# Reshaping a minibinder against a Cruoricaptor ignavus DUF4142 protein

The target is a DUF4142 domain-containing protein from Cruoricaptor ignavus, possibly just one domain of it.

Target sequence: MKFLISLFAAFTILLQVSTEELRSFYPKASESHQNAKTFVEMAERSNASDVAGKAYKAAAKVILSKFEKGAGRKEMISGGIKSLESLIAANPRNTELRVIRMSLQENLPGIVGYKKNLAEDKKFILEHYKSENKRTQQLIRDFSEYSKTMTPTEKAMLK

Starting 89-residue minibinder: MRTLKEIIIALFEILAELLKFEDDMDIRFDYFDAFLDYQDSDNIDKEQAKEVAKAVRKEIEKLKDKISEELYKELIEKSEKLEKEIEEQ

Predicted structure:
């Protein structure tokens, strides 16, 4: 009995999703309804308390709402946006949060009305790229590969 | 040349500009639901695109008194270009 309970607890710990796993999946999250569902499930299994992990959890709600219909969508989008904006307000120099917000605003249709930070976040990302560590630089380069807002010249600056 | 789906997406961009003058967020989300229905469709035909274009014209006229004359002319011109593209399909 105690051995089986201990083995079950170890198994549930192994199923826990880290911030790095969320980060790695994020570029695929909005490609399909199934990927959006997978990302939400990953976010629900994450106990990440760090700023980036919280931002990915907020983004998961927004991304899933693109594929869901009905009365709950407004609350899902509003809740996710509010959480992300609070994180950015508390961590204004965190470049990863700007990448997340820019990625969301690029992928939401204009009718939703969440596109006002595209130019601001792009400028911030481009200006801070060279001073970021290698992980953040790679994140920015990966984002640039699917960004709809960055020009070819701007993408070339991120070598 | 744009596909019929791409033309419908462009028509919804006109709506996004118009709805800046609409304070009711539930109306925005109703149009977002409609946008998703077209985005999810595999078989968009000419008649569906024409119905969307007709709805866009109706909304421009509904909000005419809330927008500038310059914006009104711009949106009508854009709508007319997209209508022509539909007919060329």
């Amino acid at each position: 009995m105690k051995f089986l309970i201990s083995l079950f607890a170890a198994f549930t710990i192994l199923l826990q999703v880290s911030t790095e796993e969320l980060r790695s999946f994020y570029p695929k999250a909005s490609e399909s309804h199934q990927n959006a569902k997978t990302f939400v499930e990953m976010a629900e299994r994450s106990n990440a308390s760090d700023v980036a992990g919280k931002a990915y959890k907020a983004a998961a709600k927004v991304i899933l709402s693109k594929f869901e219909k009905g009365a709950g969508r407004k609350e899902m989008i509003s809740g996710g946006i509010k959480s992300l904006e609070s994180l950015i307000a508390a961590n204004p120099r965190n470049t990863e949060l700007r990448v997340i917000r820019m990625s969301l605003q690029e992928n939401l249709p204009g009718i939703v009305g969440y596109k006002k930070n595209l130019a601001e976040d792009k400028k911030f990302i481009l200006e801070h790229y060279k001073s970021e560590n290698k992980r953040t630089q790679q994140l920015i380069r990966d984002f640039s590969e699917y960004s709809k807002t960055m020009t070819p010249t701007e993408k070339a600056m991120l070598k | 040349m744009r596909t019929l789906k791409e033309i419908i997406i462009a028509l919804f961009e006109i709506l996004a500009e118009l709805l800046k003058f609409e304070d009711d967020m539930d109306i925005r989300f109703d149009y977002f639901d409609a946008f998703l229905d077209y985005q999810d469709s595999d078989n968009i035909d000419k008649e569906q695109a024409k119905e969307v274009a007709k709805a866009v014209r109706k909304e421009i006229e509904k909000l005419k008194d809330k927008i500038s004359e310059e914006l009104y002319k711009e949106l009508i011109e854009k709508s007319e270009k997209l209508e022509k593209e539909i007919e060329e399909q």

The target site comprises helical residues R73, K74, I77, S78, I81, G110, I111 and V112, and loop residues K69, G70, P109, G113, Y114, K115 and K116.

Every structure here, and every verdict on binding, is computed rather than measured. Each variant is built on the incumbent, the best design so far, and compared with it. All replacements are in the binder.

## 1. K20E/E22S

Is K20E/E22S predicted to make the binder weaker? K20 sits in helix 1 and E22 in a loop; their contacts are unknown because the starting design cannot be placed reliably.

No, stronger, and this variant becomes the incumbent. E20 forms a salt bridge with the target's K116, while S22 makes no lasting contact. Reversing a charge beside lysines plausibly helps, though neither replacement is tested alone.

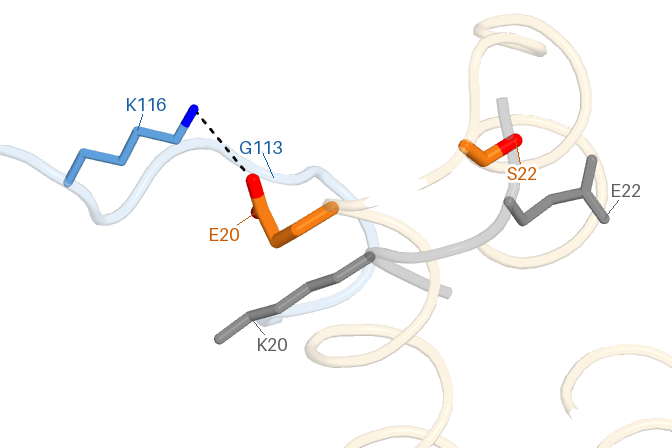
K20E/E22S near the target's G113 and K116, with old side chains gray, new ones orange and target residues blue. Here and below, any dashes link polar atoms that lie close in one sampled model; a bond that most other predictions lack is treated as absent in the text.

## 2. F32Y

What affinity change is expected from F32Y? In helix 2, F32 rests against the target's R73, P109, I111 and V112.

An increase, so Y32 is carried forward. It keeps those partners and adds I77, while the binder's F12, R28 and F29 gain contacts with the target's I111, G113 and S78, respectively. A ring with a polar tip probably suits this partly greasy, partly charged surface.

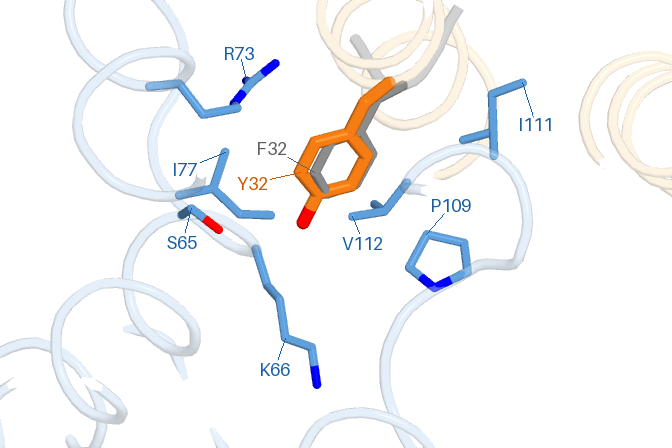
F32Y among the target's R73, I77, P109, I111 and V112.

## 3. E20R/Y32A

Does E20R/Y32A make the modelled association less stable? E20 pairs with the target's K116, and Y32 spans R73, I77, P109, I111 and V112.

Yes, far less stable, with no dependable binding arrangement, so the incumbent stays. Arginine brings positive charge toward a lysine, and alanine removes a broad packing surface. Either could be responsible.

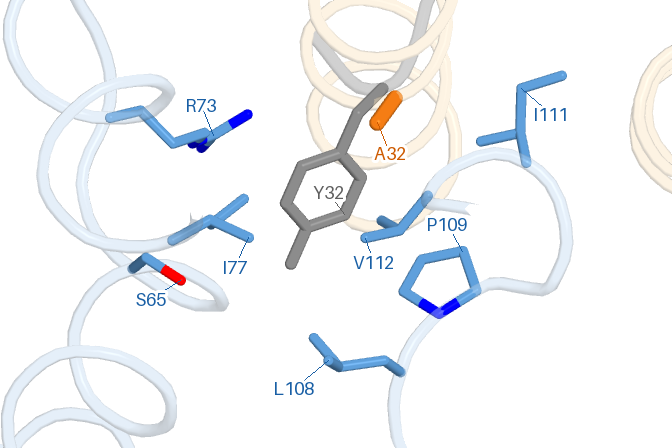
Y32A beside the target's R73, I77, P109, I111 and V112.

## 4. F12Y/R28F

Would F12Y/R28F hurt the binder's predicted grip? F12, in helix 1, touches the target's I111. R28, in helix 2, hydrogen-bonds to the I111 backbone and lies against G113.

Yes, badly. The variant finds no convincing position and is dropped. A hydroxyl at position 12 may sit poorly against isoleucine, and phenylalanine cannot make arginine's hydrogen bond, but the effects cannot be separated here.

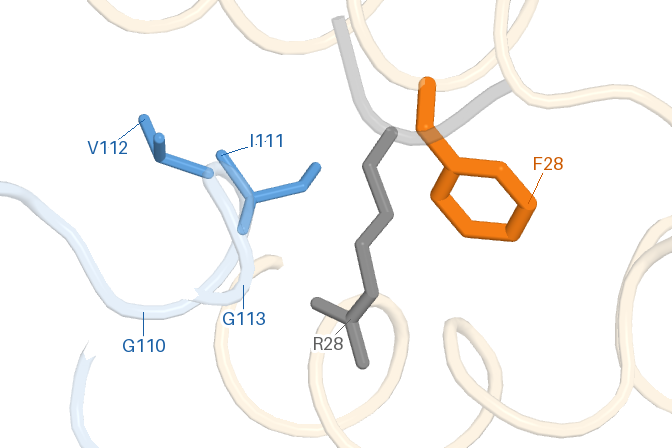
R28F next to the target's G110, I111, V112 and G113.

## 5. D33A/F35R

Is D33A/F35R likely to gain or lose affinity? Both positions are in helix 2, where D33 forms a salt bridge with the target's R73 and F35 covers P109 and I111.

It is predicted to lose a great deal, and is discarded with its placement unresolved. Removing arginine's acidic partner and putting a charge against nonpolar residues are both plausible causes.

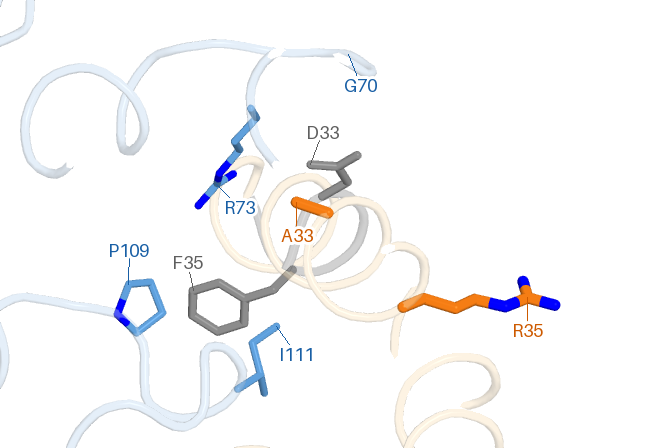
D33A/F35R with the target's G70, R73, P109 and I111.

## 6. D33E

Before anyone orders D33E, is it expected to hurt binding? D33 lies against the target's R73 and pairs with its charge.

Yes, predicted binding suffers, and D33 stays. E33 keeps the salt bridge and adds a hydrogen bond to the target's G70 backbone. However, the binder's F12, F29 and D30 lose their respective contacts with I111, S78 and K74. In this background, the longer acid may nudge the binder out of register.

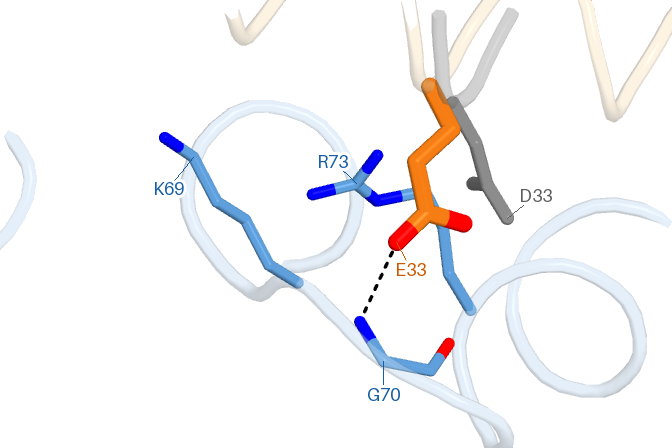
D33E near the target's K69, G70 and R73.

## 7. L19A

Does L19A make for a weaker binder in the model? L19, in helix 1, only grazes the target's I111.

Yes, weaker, so it is set aside. A19 does settle against I111, but the binder's R28 shifts its backbone hydrogen bond from I111 to V112 and leaves G113, while F29 loses the target's S78. The smaller residue may allow a closer approach that its present neighbours accommodate poorly.

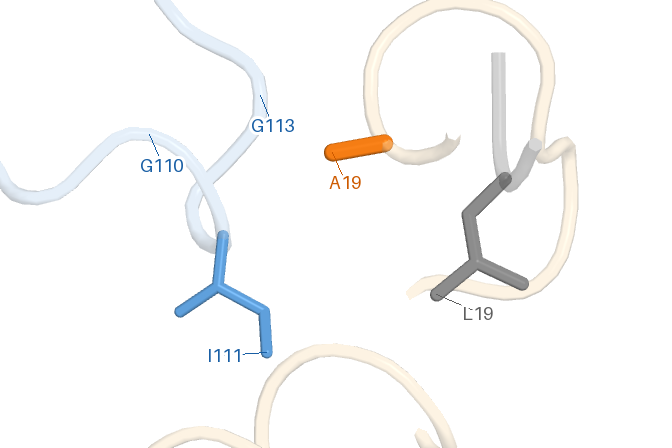
L19A beside the target's G110, I111 and G113.

## 8. L15V/L36V

How is affinity expected to change with L15V/L36V? L15, in helix 1, brushes the target's I111, and L36, in helix 2, leans on K66 and R73.

It drops sharply, with no reliable complex, and both leucines stay. Valine has less reach and favors helices less than leucine, so either replacement might disturb packing or the fold.

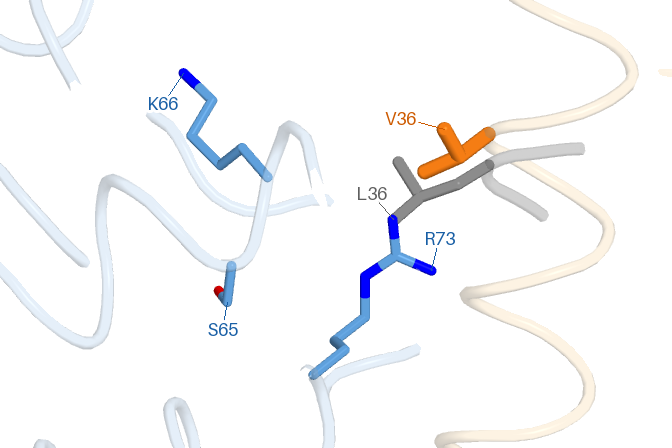
L36V near the target's S65, K66 and R73.

## 9. L15R/D33E

Is association predicted to be less stable with L15R/D33E? L15 has marginal contact with the target's I111, and D33 pairs with R73.

Yes, much less. The variant cannot be placed with confidence and is dropped. Since D33E alone retains a defined interface, suspicion falls on L15R, which puts a charge in a probably hydrophobic setting.

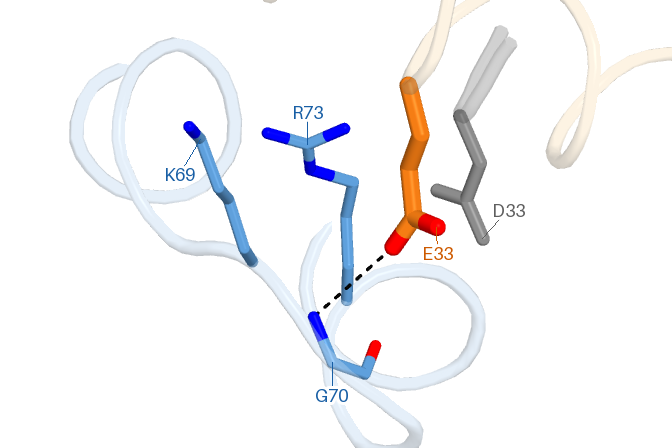
D33E alongside the target's K69, G70 and R73.

## 10. L19A/F29L

Would L19A/F29L loosen the computed grip? L19 skims the target's I111, while F29, in helix 2, contacts K74, I77 and S78.

No, it would improve it, and both replacements enter the incumbent. L29 keeps those partners and adds V112. The binder's A16 and A19 now pack against I111, and M25 against S78. R28 moves its hydrogen bond to V112 and leaves G113, and F35 leaves P109.

Because L19A alone scores as a loss, F29L makes the difference in this pairing. Trimming both side chains may let the helices seat together more snugly.

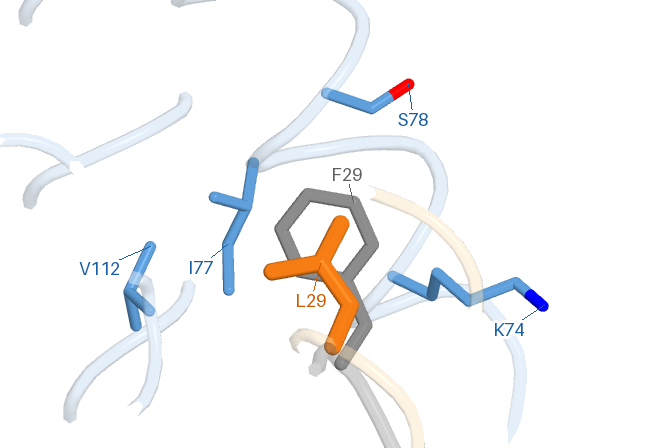
F29L among the target's K74, I77, S78 and V112.

## 11. R28F

Should R28F be expected to gain or lose affinity? R28 now rests on the target's V112 and hydrogen-bonds to its backbone.

To gain, so F28 is carried forward. It only glances off the target's I111, and the binder's M25 loses S78, so contacts do not explain the gain. Shedding positive charge near a basic surface might help. The earlier F12Y/R28F loss could therefore reflect either F12Y or the different background.

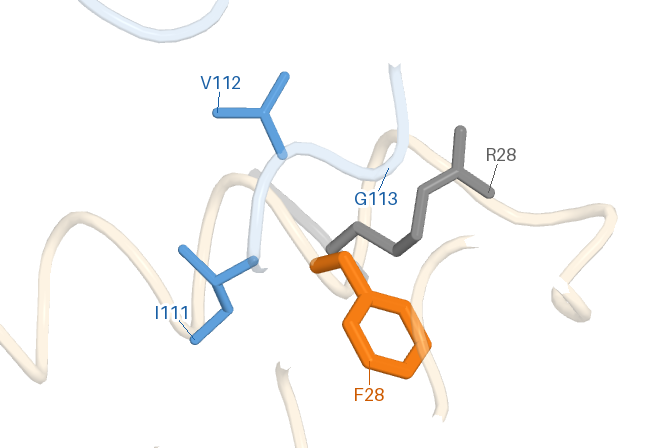
R28F near the target's I111, V112 and G113.

## 12. M25Q/D26I

Would ordering M25Q/D26I mean a cost in predicted binding? In helix 2, M25 touches the target's I81, and D26 forms a salt bridge with K74.

Yes, a large one, and the incumbent stands. Q25 makes only faint contact with the target's V112 and G113, and I26 with S78. A nonpolar contact and a charge pair vanish together, and both losses probably matter.

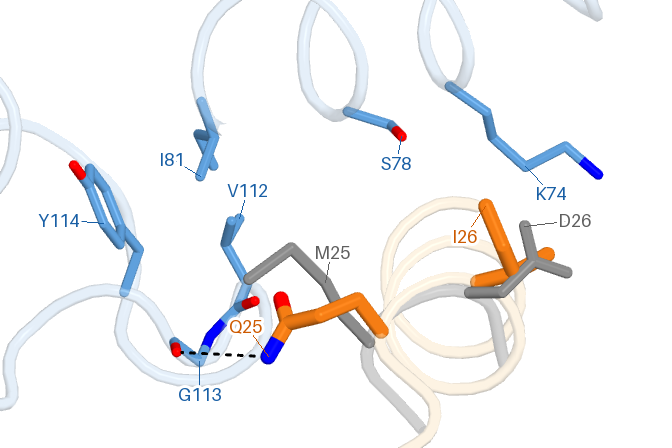
M25Q/D26I with the target's K74, S78, I81, V112 and G113.

## 13. A16W/E20Q

Is A16W/E20Q modelled as a weaker binder? A16, in helix 1, fits against the target's G110 and I111. E20 contacts G113 and K115 and hydrogen-bonds to the backbone of Y114, K115 and K116.

Yes, far weaker, with no trustworthy placement, so it is dropped. Tryptophan may be too bulky for alanine's niche, while glutamine gives up the charge that suits this lysine-bearing loop.

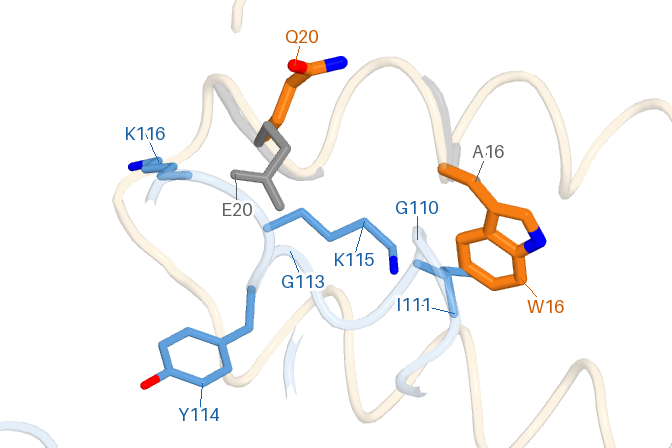
A16W/E20Q laid onto the incumbent's pose, near the target's G110, I111 and G113 through K116.

## 14. Y31N

What is the expected effect of Y31N on affinity? Y31, in helix 2, lies against the target's I111.

A large decrease, so Y31 stays. N31 still reaches I111, and the binder's F28 now packs there too, but D26 loses its salt bridge to the target's K74. A small polar residue probably cannot match the ring's coverage of isoleucine or its support of neighbours.

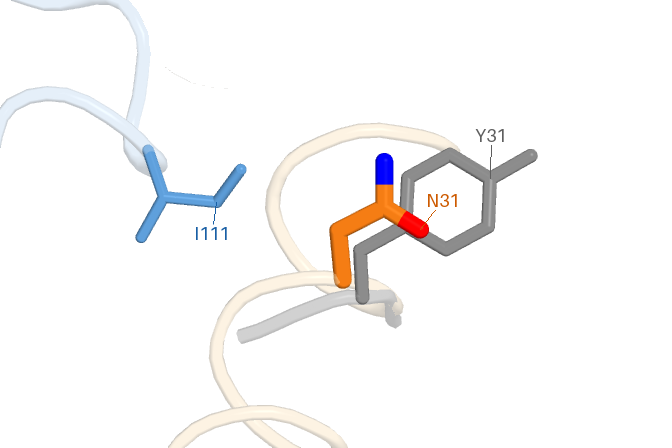
Y31N beside the target's I111.

## 15. E20D/D33E/F35Y/S68P

Does E20D/D33E/F35Y/S68P destabilize the predicted association? E20 holds the target's G113–K116 loop, and D33 pairs with R73. Neither F35 nor the binder's loop residue S68 has a persistent target contact.

No, association becomes more stable, and all four are carried forward. D20 keeps the contacts with G113, Y114 and K115 but loses K116. E33 preserves the salt bridge, Y35 and P68 stay off the interface, and the binder's M25 gains the target's Y114.

Proline might stiffen the binder's loop, but no single replacement can take credit. D33E, unfavorable alone earlier, is at least tolerated in this company.

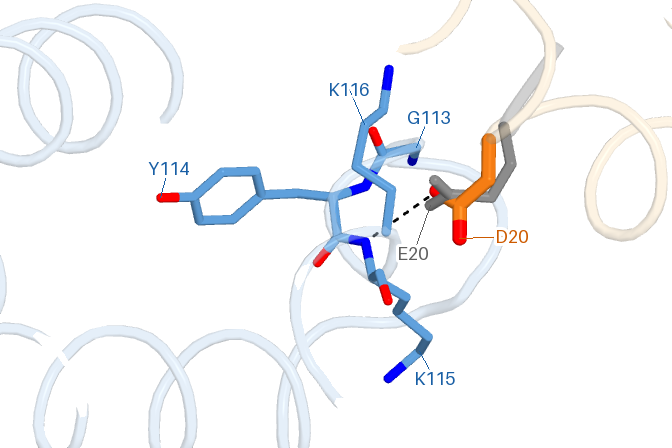
E20D against the target's G113, Y114, K115 and K116.

## 16. D26E/E33V

Would D26E/E33V harm the modelled grip? D26 and E33 form salt bridges with the target's K74 and R73, respectively.

Yes, severely, and the incumbent is unchanged. E26 keeps its bridge and adds a hydrogen bond to S78, and the binder's D30 gains packing on K74. But V33 scarcely reaches R73, Y32 loses R73 too, and D20 and M25 let go of the target's Y114. Losing the acid at 33 is a likely cause, though D26E may contribute.

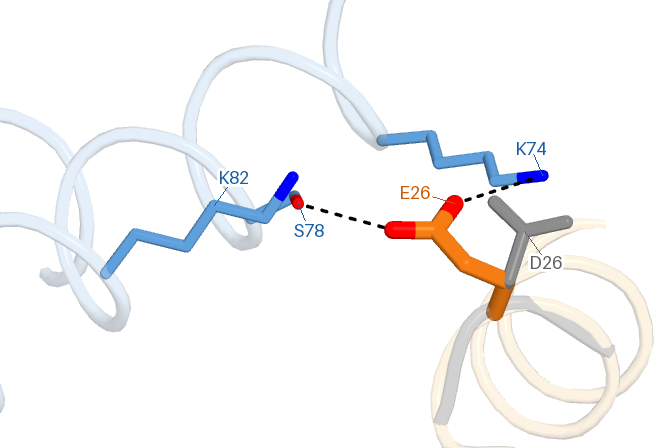
D26E near the target's K74, S78 and K82.

## What does this target want from a binder?

The best design is variant 15, which carries L19A/K20D/E22S/R28F/F29L/F32Y/D33E/F35Y/S68P. It has a confidently modelled interface and is predicted to bind far better than the start.

Final sequence: MRTLKEIIIALFEILAELADFSDDMDIFLDYYEAYLDYQDSDNIDKEQAKEVAKAVRKEIEKLKDKIPEELYKELIEKSEKLEKEIEEQ

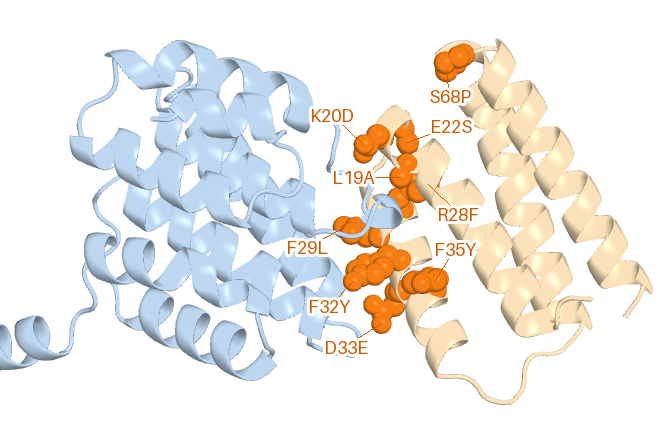
The final complex, with the target pale blue, the binder pale orange and side chains that differ from the start as orange spheres.

The predictions favor a nonpolar cluster around the target's I111, supplied by the binder's F12, L15, A16, A19 and Y31. Position 16 appears to need a small side chain and position 31 a large ring, while alanine at 19 is favored only alongside leucine at 29. Tyrosine at 32 spans the target's R73, I77, P109, I111 and V112. The binder's L29, M25 and L36 extend the packing to K74, I81 and R73, respectively.

Around that cluster, the predictions favor acids. The binder's D26 and D30 pair with the target's K74, E33 with R73, and D40 with K69, while D20 hydrogen-bonds to the backbone of Y114 and K115.

They argue against removing the acids at 20, 26 or 33, adding positive charge at the interface, crowding position 16, or shrinking the rings at 31 and 32, although most of this evidence comes from paired replacements. They also caution against judging a replacement in only one background, since L19A, R28F and D33E each appear in both losing and winning variants.